Here is our target, ATP synthase subunit F from an Oscillospiraceae bacterium: MKIKLLTSRTDASIGLRLAGVETVLVRTADQAVKAIEELRSQQDTGLLLITAEMENWCAEQLAAIRKNGRPLVTSVPDSKNGFNQSDTISDYIKNAIGIQID

And here is the nanobody we start from: DVQLQASGGGSVQAGGSLRLSCVASQNISDIIAMGWYRQVPGSQRERVALIFGDITEYAGSVEGRFTISRDNAKNSIYLQMNNLKPEDSAVYYCRANDGRPYWGQGTQVTVSS

Predicted starting complex, target first:
């Protein structure tokens, strides 16, 4: 099972990719919906990370995923300094996995 | 439902090693995450190690001493426990999550001084 990021933010995409997360960068709600549907069809996503705008663009799809329980979904918190510290991001990811699994 | 069978507990002297095994009833490549938890009487169950794909996470008290691993062909995860300390004595539980949590039976680890 993989960890994937769905985001409209370039900084989040770069930062999480450096931490070893597969990232999908989207620029519109339509692209985000298509990306979620592709992620679901692949069935290899265990944890889906999202940035805040995805809650609006994909509200229906995210609600269905959360009701199903698979993949697990969590938000990446906002960062004032961006996503340029890979050790901090790695620790965040491990902590997020632990919280979602617990 | 996922059924989990844990084994490999026992008694060892401090500084010794043990290897715990957990066998799953289904293909573990379809499980989101697996892990080891431990509990002493009167305390909450605590996470010791977690494996999610290629990512591993450890409790700070065991990091560098314990190693979680996965064998997909045997539908198993393992916990290699090195340099054991008396405070590692607990019942160890295997856990799986496929969108819902599943627990195995506990296996007792006892580390004497």

The site combines strands of the target, around Ile3, Leu47 and Leu72, with a loop carrying Arg70 and a helical stretch from Lys94 to Ile101, followed by the terminal Asp102. The nanobody's CDR2 lies against the strands and helix, CDR1 and CDR3 reach Arg70 and Ile101, and framework residues Tyr37 and Arg47 hold the target's Asp102. Numbering runs sequentially along each chain, with no antibody scheme.

Every structure and binding outcome here is a computed prediction, and none comes from an assay. Each candidate carries substitutions in the nanobody and is compared with the reference, the best design so far.

We begin with Glu57 to Asp and Asp98 to Trp, and predicted binding is much weaker. In the reference, Glu57 rests against the target's Lys94, and the backbone of Asp98 hydrogen-bonds to the target's Arg70. The candidate has no reliable pose, so we can only speculate that a shorter reach at 57, or a bulky ring replacing an acid near arginine, is unwelcome.

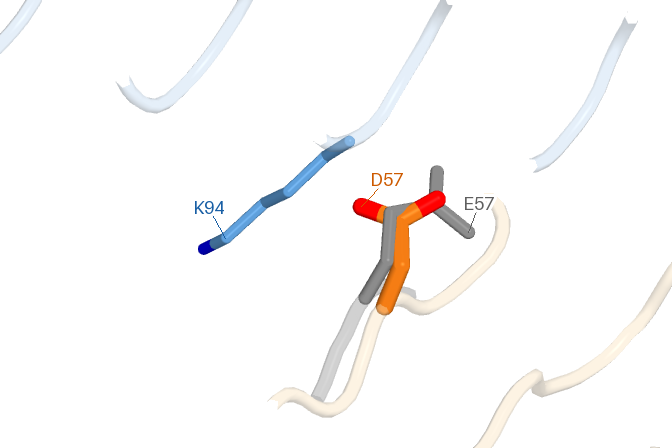
Glu57 to Asp beside the target's Lys94, with the old side chain gray, the new one orange and target residues blue, as in all close-ups. Dashes in these pictures mark polar contacts in a single prediction; a bond that most other predictions lack is treated as absent in the text.

Next come Phe52 to Tyr and Gly99 to Ser. Predicted affinity falls sharply. Phe52 sits among the target's Lys2, Ile3, Gly46, Leu47 and Ile97, while Gly99 only grazes the target's Gly69. A hydroxyl might be costly in that largely greasy pocket, but with no dependable pose we cannot separate the two changes.

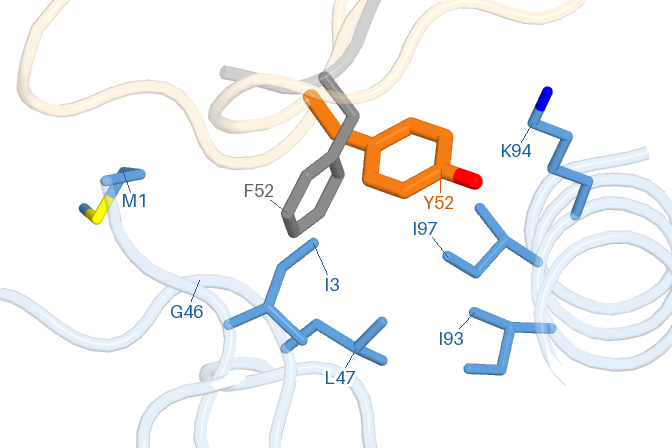
Phe52 to Tyr among the target's Ile3, Gly46, Leu47 and Ile97.

Now take Glu57 to Ile with Asn97 to Arg. The pair is predicted to be advantageous. In CDR2, Ile57 keeps the contact with the target's Lys94 and adds its Ile97, plausibly a good match for a hydrophobic side chain. In CDR3, Arg97 lies on the target's Ile101, as asparagine did, and also hydrogen-bonds to the backbone of its Gln100. The nanobody's Asp98 trades its backbone bond to Arg70 for a salt bridge, while its Leu50 leaves the target's Ile97. This becomes the reference.

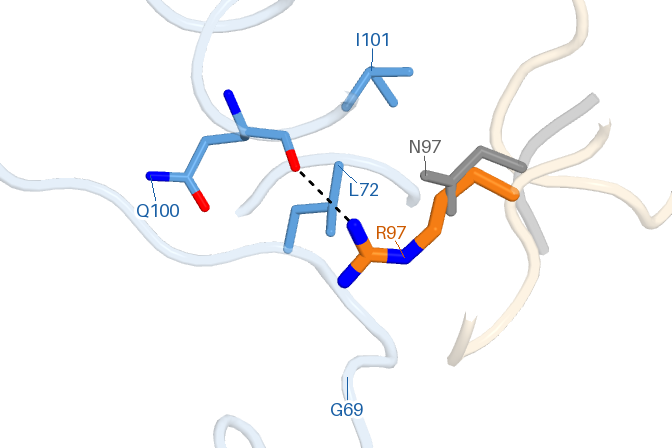
Asn97 to Arg near the target's Leu72, Gln100 and Ile101.

With Ile31 to Met and Ile55 to Leu, predicted binding is far weaker. Position 31 skims the target's Met1 either way. Leu55 stays on the target's Lys94 but loses its Ile97. Over in CDR3, Arg97 gives up its new hydrogen bond and Asp98 reverts from salt bridge to backbone bond, so the cost may be spread across the interface.

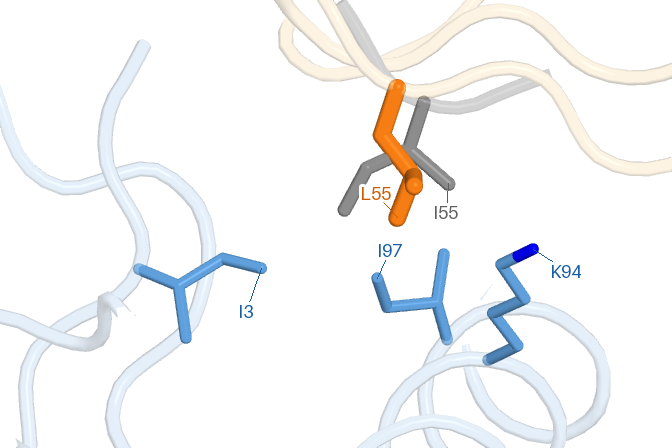
Ile55 to Leu beside the target's Ile3, Lys94 and Ile97.

The following candidate combines Phe52 to Ile with Ile55 to Leu, and predicted affinity rises. Ile52 retains the target's Ile3 and Leu47, releasing Gly46 and Ile97. Leu55 moves from the target's Lys94 and Ile97 to its Ile3 and Ile89. Elsewhere, the nanobody's Ser29 forms a backbone-to-backbone hydrogen bond with the target's Met1, its Arg47 settles against Asp102, and its Arg97 reaches Leu72.

Notice that Leu55 has now appeared with opposite outcomes. Perhaps the smaller residue at 52 lets it find a fully hydrophobic seat, or perhaps Met31 is the trouble in the earlier pair. We carry Ile52 and Leu55 forward.

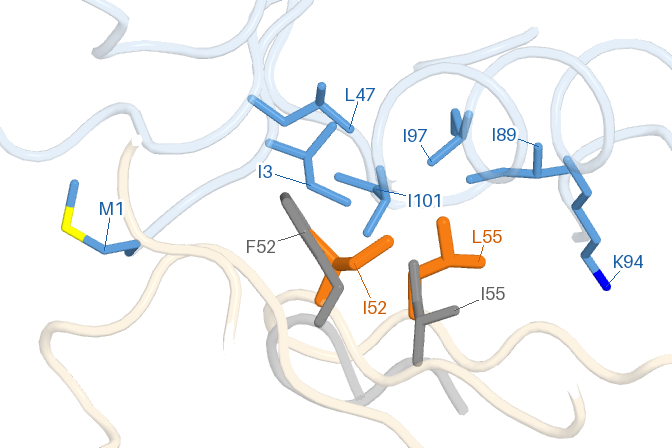
Phe52 to Ile and Ile55 to Leu near the target's Ile3, Leu47, Ile89 and Ile97.

Then we have Gly53 to Ser and Gly99 to Ala, for which predicted binding is stronger. Both glycines hardly meet the target. Ser53 now sits against the target's Ile3 and Ala99 against its Gly69, and the nanobody's Arg97 rests on Ile101. Small side chains may fill gaps and steady the loops, though we cannot divide the credit. Both join the reference.

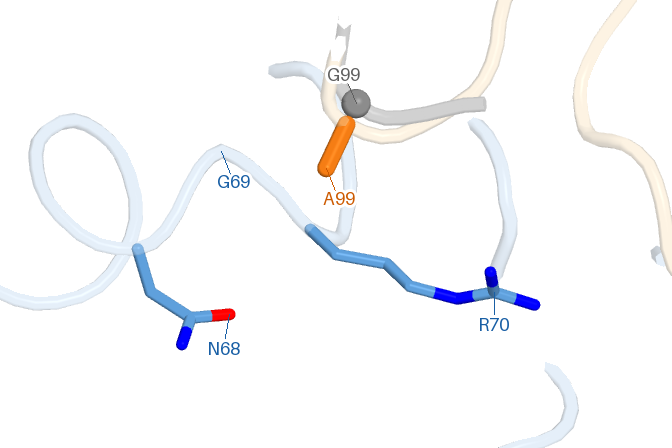
Gly99 to Ala beside the target's Asn68, Gly69 and Arg70.

Consider Arg97 to Asn with Asp98 to Ser. This is predicted to be severely damaging. Asn97 still meets the target's Ile101 but no longer its Leu72. Ser98 has no lasting contact, so the salt bridge to the target's Arg70 is gone, and the nanobody's Ala99 leaves Gly69. CDR3 seems to lose both reach and charge pairing.

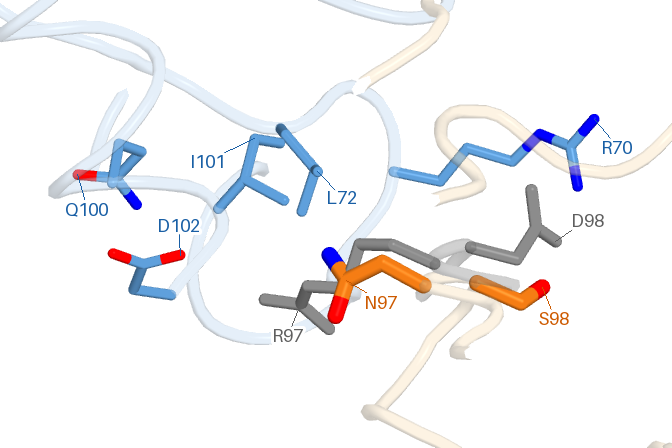
Arg97 to Asn and Asp98 to Ser near the target's Arg70, Leu72 and Ile101.

Ile31 to Ser together with Arg97 to Trp brings a steep fall in predicted affinity. Ile31 is at the fringe, by the target's Met1, whereas Arg97 lies across its Leu72 and Ile101. No trustworthy pose emerges. A rigid ring may not fit where a flexible chain does, but Ser31 could also unsettle CDR1.

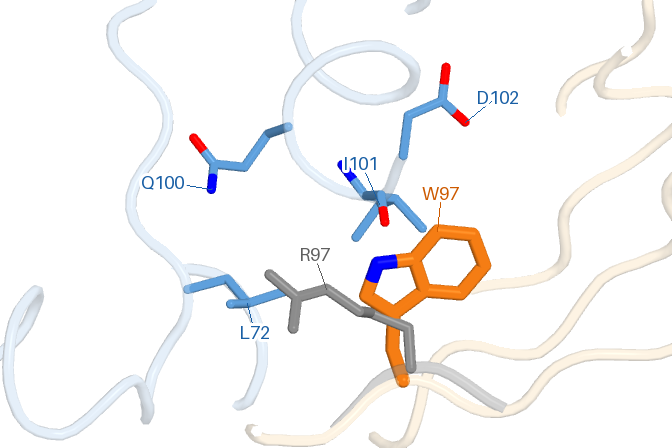
Arg97 to Trp, overlaid on the reference pose, near the target's Leu72, Gln100 and Ile101.

For Arg97 to Phe and Asp98 to Ser, predicted binding is much weaker. Again the candidate cannot be placed with confidence. Phenylalanine might seem suited to the target's Leu72 and Ile101, but it does not make up for removing both the arginine and the acid that pairs with the target's Arg70.

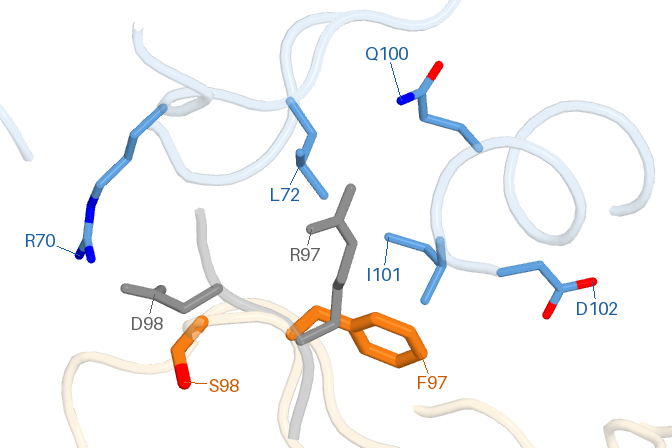
Arg97 to Phe and Asp98 to Ser, overlaid on the reference pose, near the target's Arg70, Leu72 and Ile101.

Turn to CDR1, with Ser29 to Asn and Ala33 to Val. Predicted affinity falls a long way. Asn29 keeps the backbone bond to the target's Met1, and Val33 still meets its Ile101. The losses are nearby: the nanobody's Asp30 drops its bond to Arg70, Arg95 comes off Asp102, and Arg97 comes off Ile101. One reading is that the larger valine pushes its neighbours away from the target.

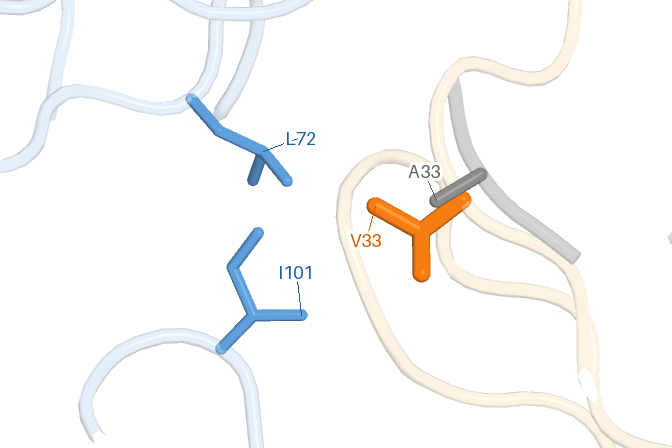
Ala33 to Val beside the target's Leu72 and Ile101.

Ile32 to Leu with Ala99 to Val is predicted to be very damaging. Leu32 touches the target's Gly46 and Leu72 just as isoleucine does. Val99, however, loses alanine's contact with the target's Gly69 and finds no stable replacement. Valine may be too bulky there, although unchanged contacts do not clear the leucine.

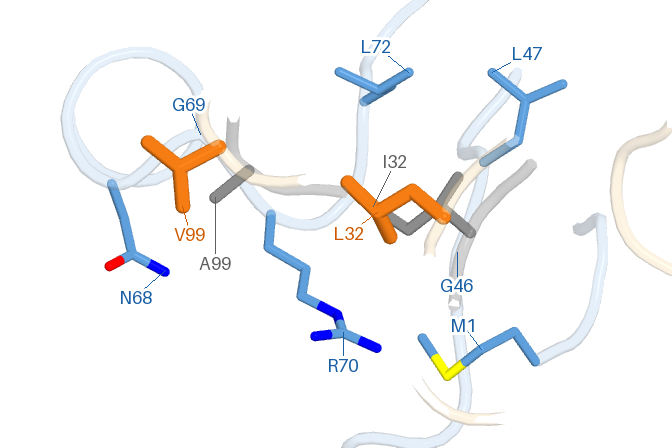
Ile32 to Leu and Ala99 to Val near the target's Gly46, Gly69 and Leu72.

Now try Asp30 to Phe and Arg95 to His. Predicted binding is weaker, though by less than in the other setbacks so far. Phe30 preserves the bond to the target's Arg70, which uses the nanobody's backbone. His95 still bonds to the backbone of the target's Ile101 but no longer lies against its Asp102, probably because it is shorter and mostly uncharged. The nanobody's Arg97 gains a bond to the Asp102 backbone, while its Arg47 packs less closely there and its Leu55 leaves Ile89.

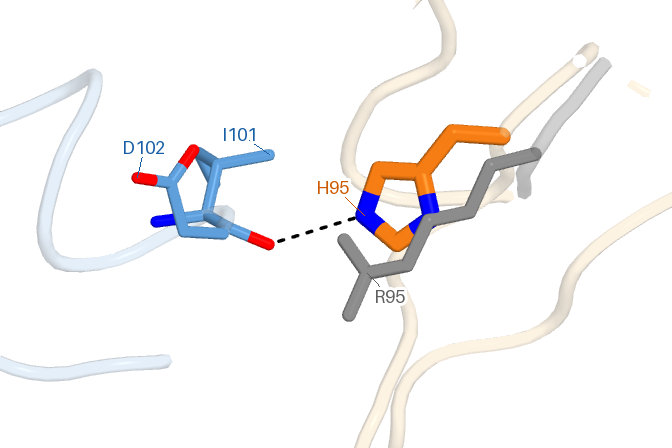
Arg95 to His beside the target's Ile101 and Asp102.

When Ile32 goes to Val and Arg97 to Asn, predicted affinity falls heavily. Val32 keeps the target's Gly46 and Leu72 and even adds Arg70, but Asn97 only brushes its Leu72 and Ile101. The nanobody's Ala33, Arg95 and Ala99 also lose their packing on Ile101, Asp102 and Gly69, respectively. Asp98 is unchanged this time, which strengthens the suspicion that arginine's length matters in itself.

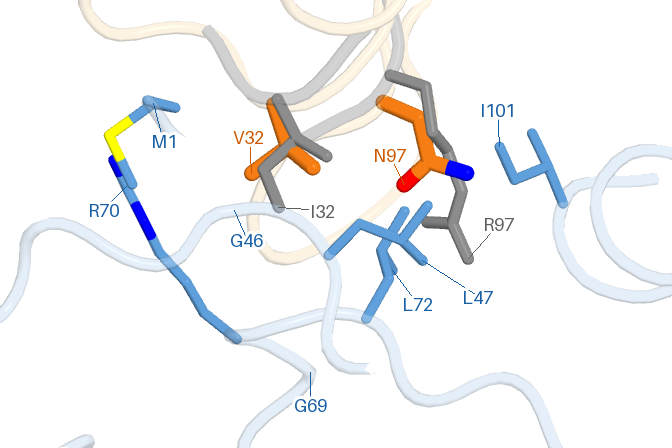
Ile32 to Val and Arg97 to Asn near the target's Gly46, Arg70, Leu72 and Ile101.

Next, Ile32 to Thr and Arg97 to Asp leave predicted binding far weaker. Both original side chains rest on the target's Leu72, and no credible pose remains. Short polar groups presumably cover that hydrophobic patch poorly, and Asp97 also brings negative charge toward the target's Asp102.

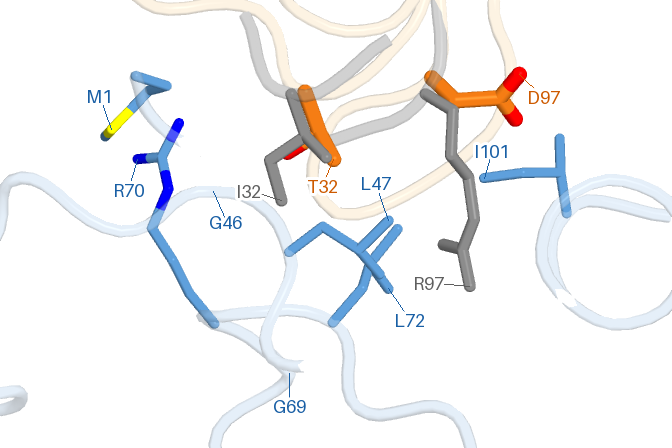
Ile32 to Thr and Arg97 to Asp, with the target's Gly46, Leu72 and Ile101.

Ile31 to Leu and Ile57 to Tyr are predicted to be highly damaging. Here the nanobody adopts a different pose. Leu31 has no consistent contact, and Tyr57 meets the target's Asn56 and Ala59 instead of its Lys94 and Ile97. The ring may be too large for the original seat on the helix, but the contacts do not tell us which substitution drives the move.

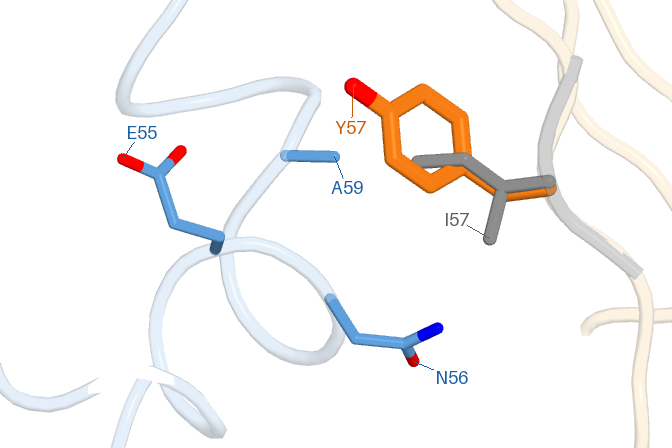
Ile57 to Tyr, with the reference overlaid on the new pose, near the target's Glu55, Asn56 and Ala59.

With Ala33 to Ser and Arg95 to Tyr, we see a large fall in predicted affinity. In the reference, both positions engage the target's Ile101, and Arg95 also lies against its Asp102. The candidate's pose is unresolved. A hydroxyl facing isoleucine and the loss of positive charge beside aspartate are both plausible causes.

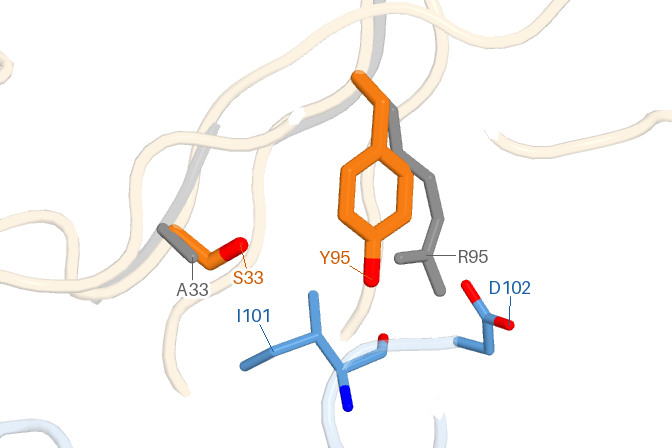
Arg95 to Tyr and Ala33 to Ser, overlaid on the reference pose, near the target's Ile101 and Asp102.

Take Ile32 to Leu with Ala99 to Gly. Predicted binding is much weaker. Leu32 keeps the target's Gly46 and Leu72 and adds its Leu47, which the nanobody's Ile52 loses. Gly99 makes only glancing contact with the target's Gly69 and Leu72. Leucine may be displacing a useful neighbour, or alanine's methyl may be missed. Both Leu32 candidates also change position 99, so the question stays open.

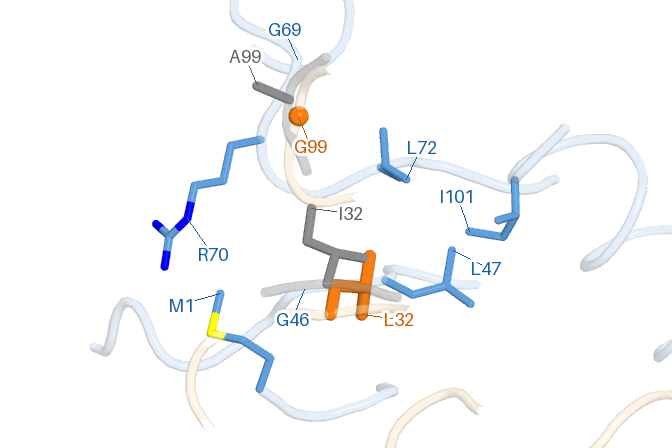
Ile32 to Leu and Ala99 to Gly near the target's Gly46, Leu47, Gly69 and Leu72.

The best design overall is therefore the reference carrying Ile52, Ser53, Leu55, Ile57, Arg97 and Ala99. It has a confidently modelled interface, and its predicted binding is far stronger than that of the starting nanobody.

Here is its sequence: DVQLQASGGGSVQAGGSLRLSCVASQNISDIIAMGWYRQVPGSQRERVALIISDLTIYAGSVEGRFTISRDNAKNSIYLQMNNLKPEDSAVYYCRARDARPYWGQGTQVTVSS

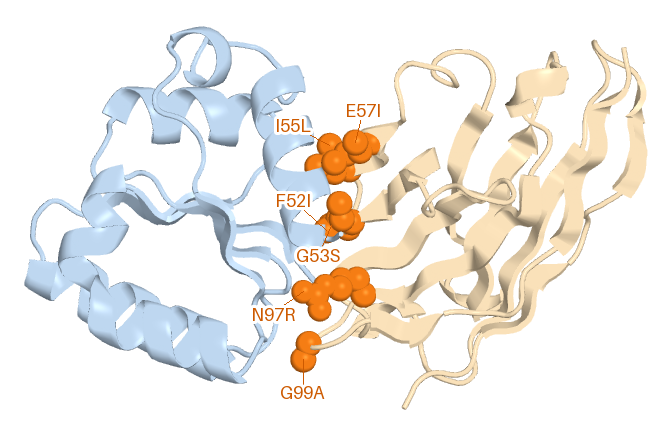
The final complex, with the target pale blue, the nanobody pale orange and side chains that differ from the start as orange spheres.

So what does this target want? Since the substitutions come in pairs, our lessons about single positions are inferences. In CDR2, the predictions favor aliphatic side chains: Ile52 and Leu55 against the target's Ile3, Leu47 and Ile89, and Ile57 against its Lys94 and Ile97, with a small serine at 53. In CDR1, they favor Ile32 on the target's Gly46 and Leu72, a small Ala33 on its Ile101, and backbone bonds from positions 29 and 30 to its Met1 and Arg70.

In CDR3, they favor a long, flexible Arg97 across the target's Leu72 and Ile101, an acidic Asp98 for its Arg70, and alanine at 99 against its Gly69. The nanobody's Arg95 surrounds the target's Asp102 together with framework Tyr37 and Arg47, a pair that is never varied.

The predictions argue against shortening Arg97, removing the charge at 95 or 98, introducing aromatic rings at 57, 95, 97 or 98, and enlarging either alanine. Even conservative swaps at Ile31 and Ile32 appear only in candidates with weaker predicted binding. What fares best is snug aliphatic packing, with charged partners placed at the target's Arg70 and Asp102.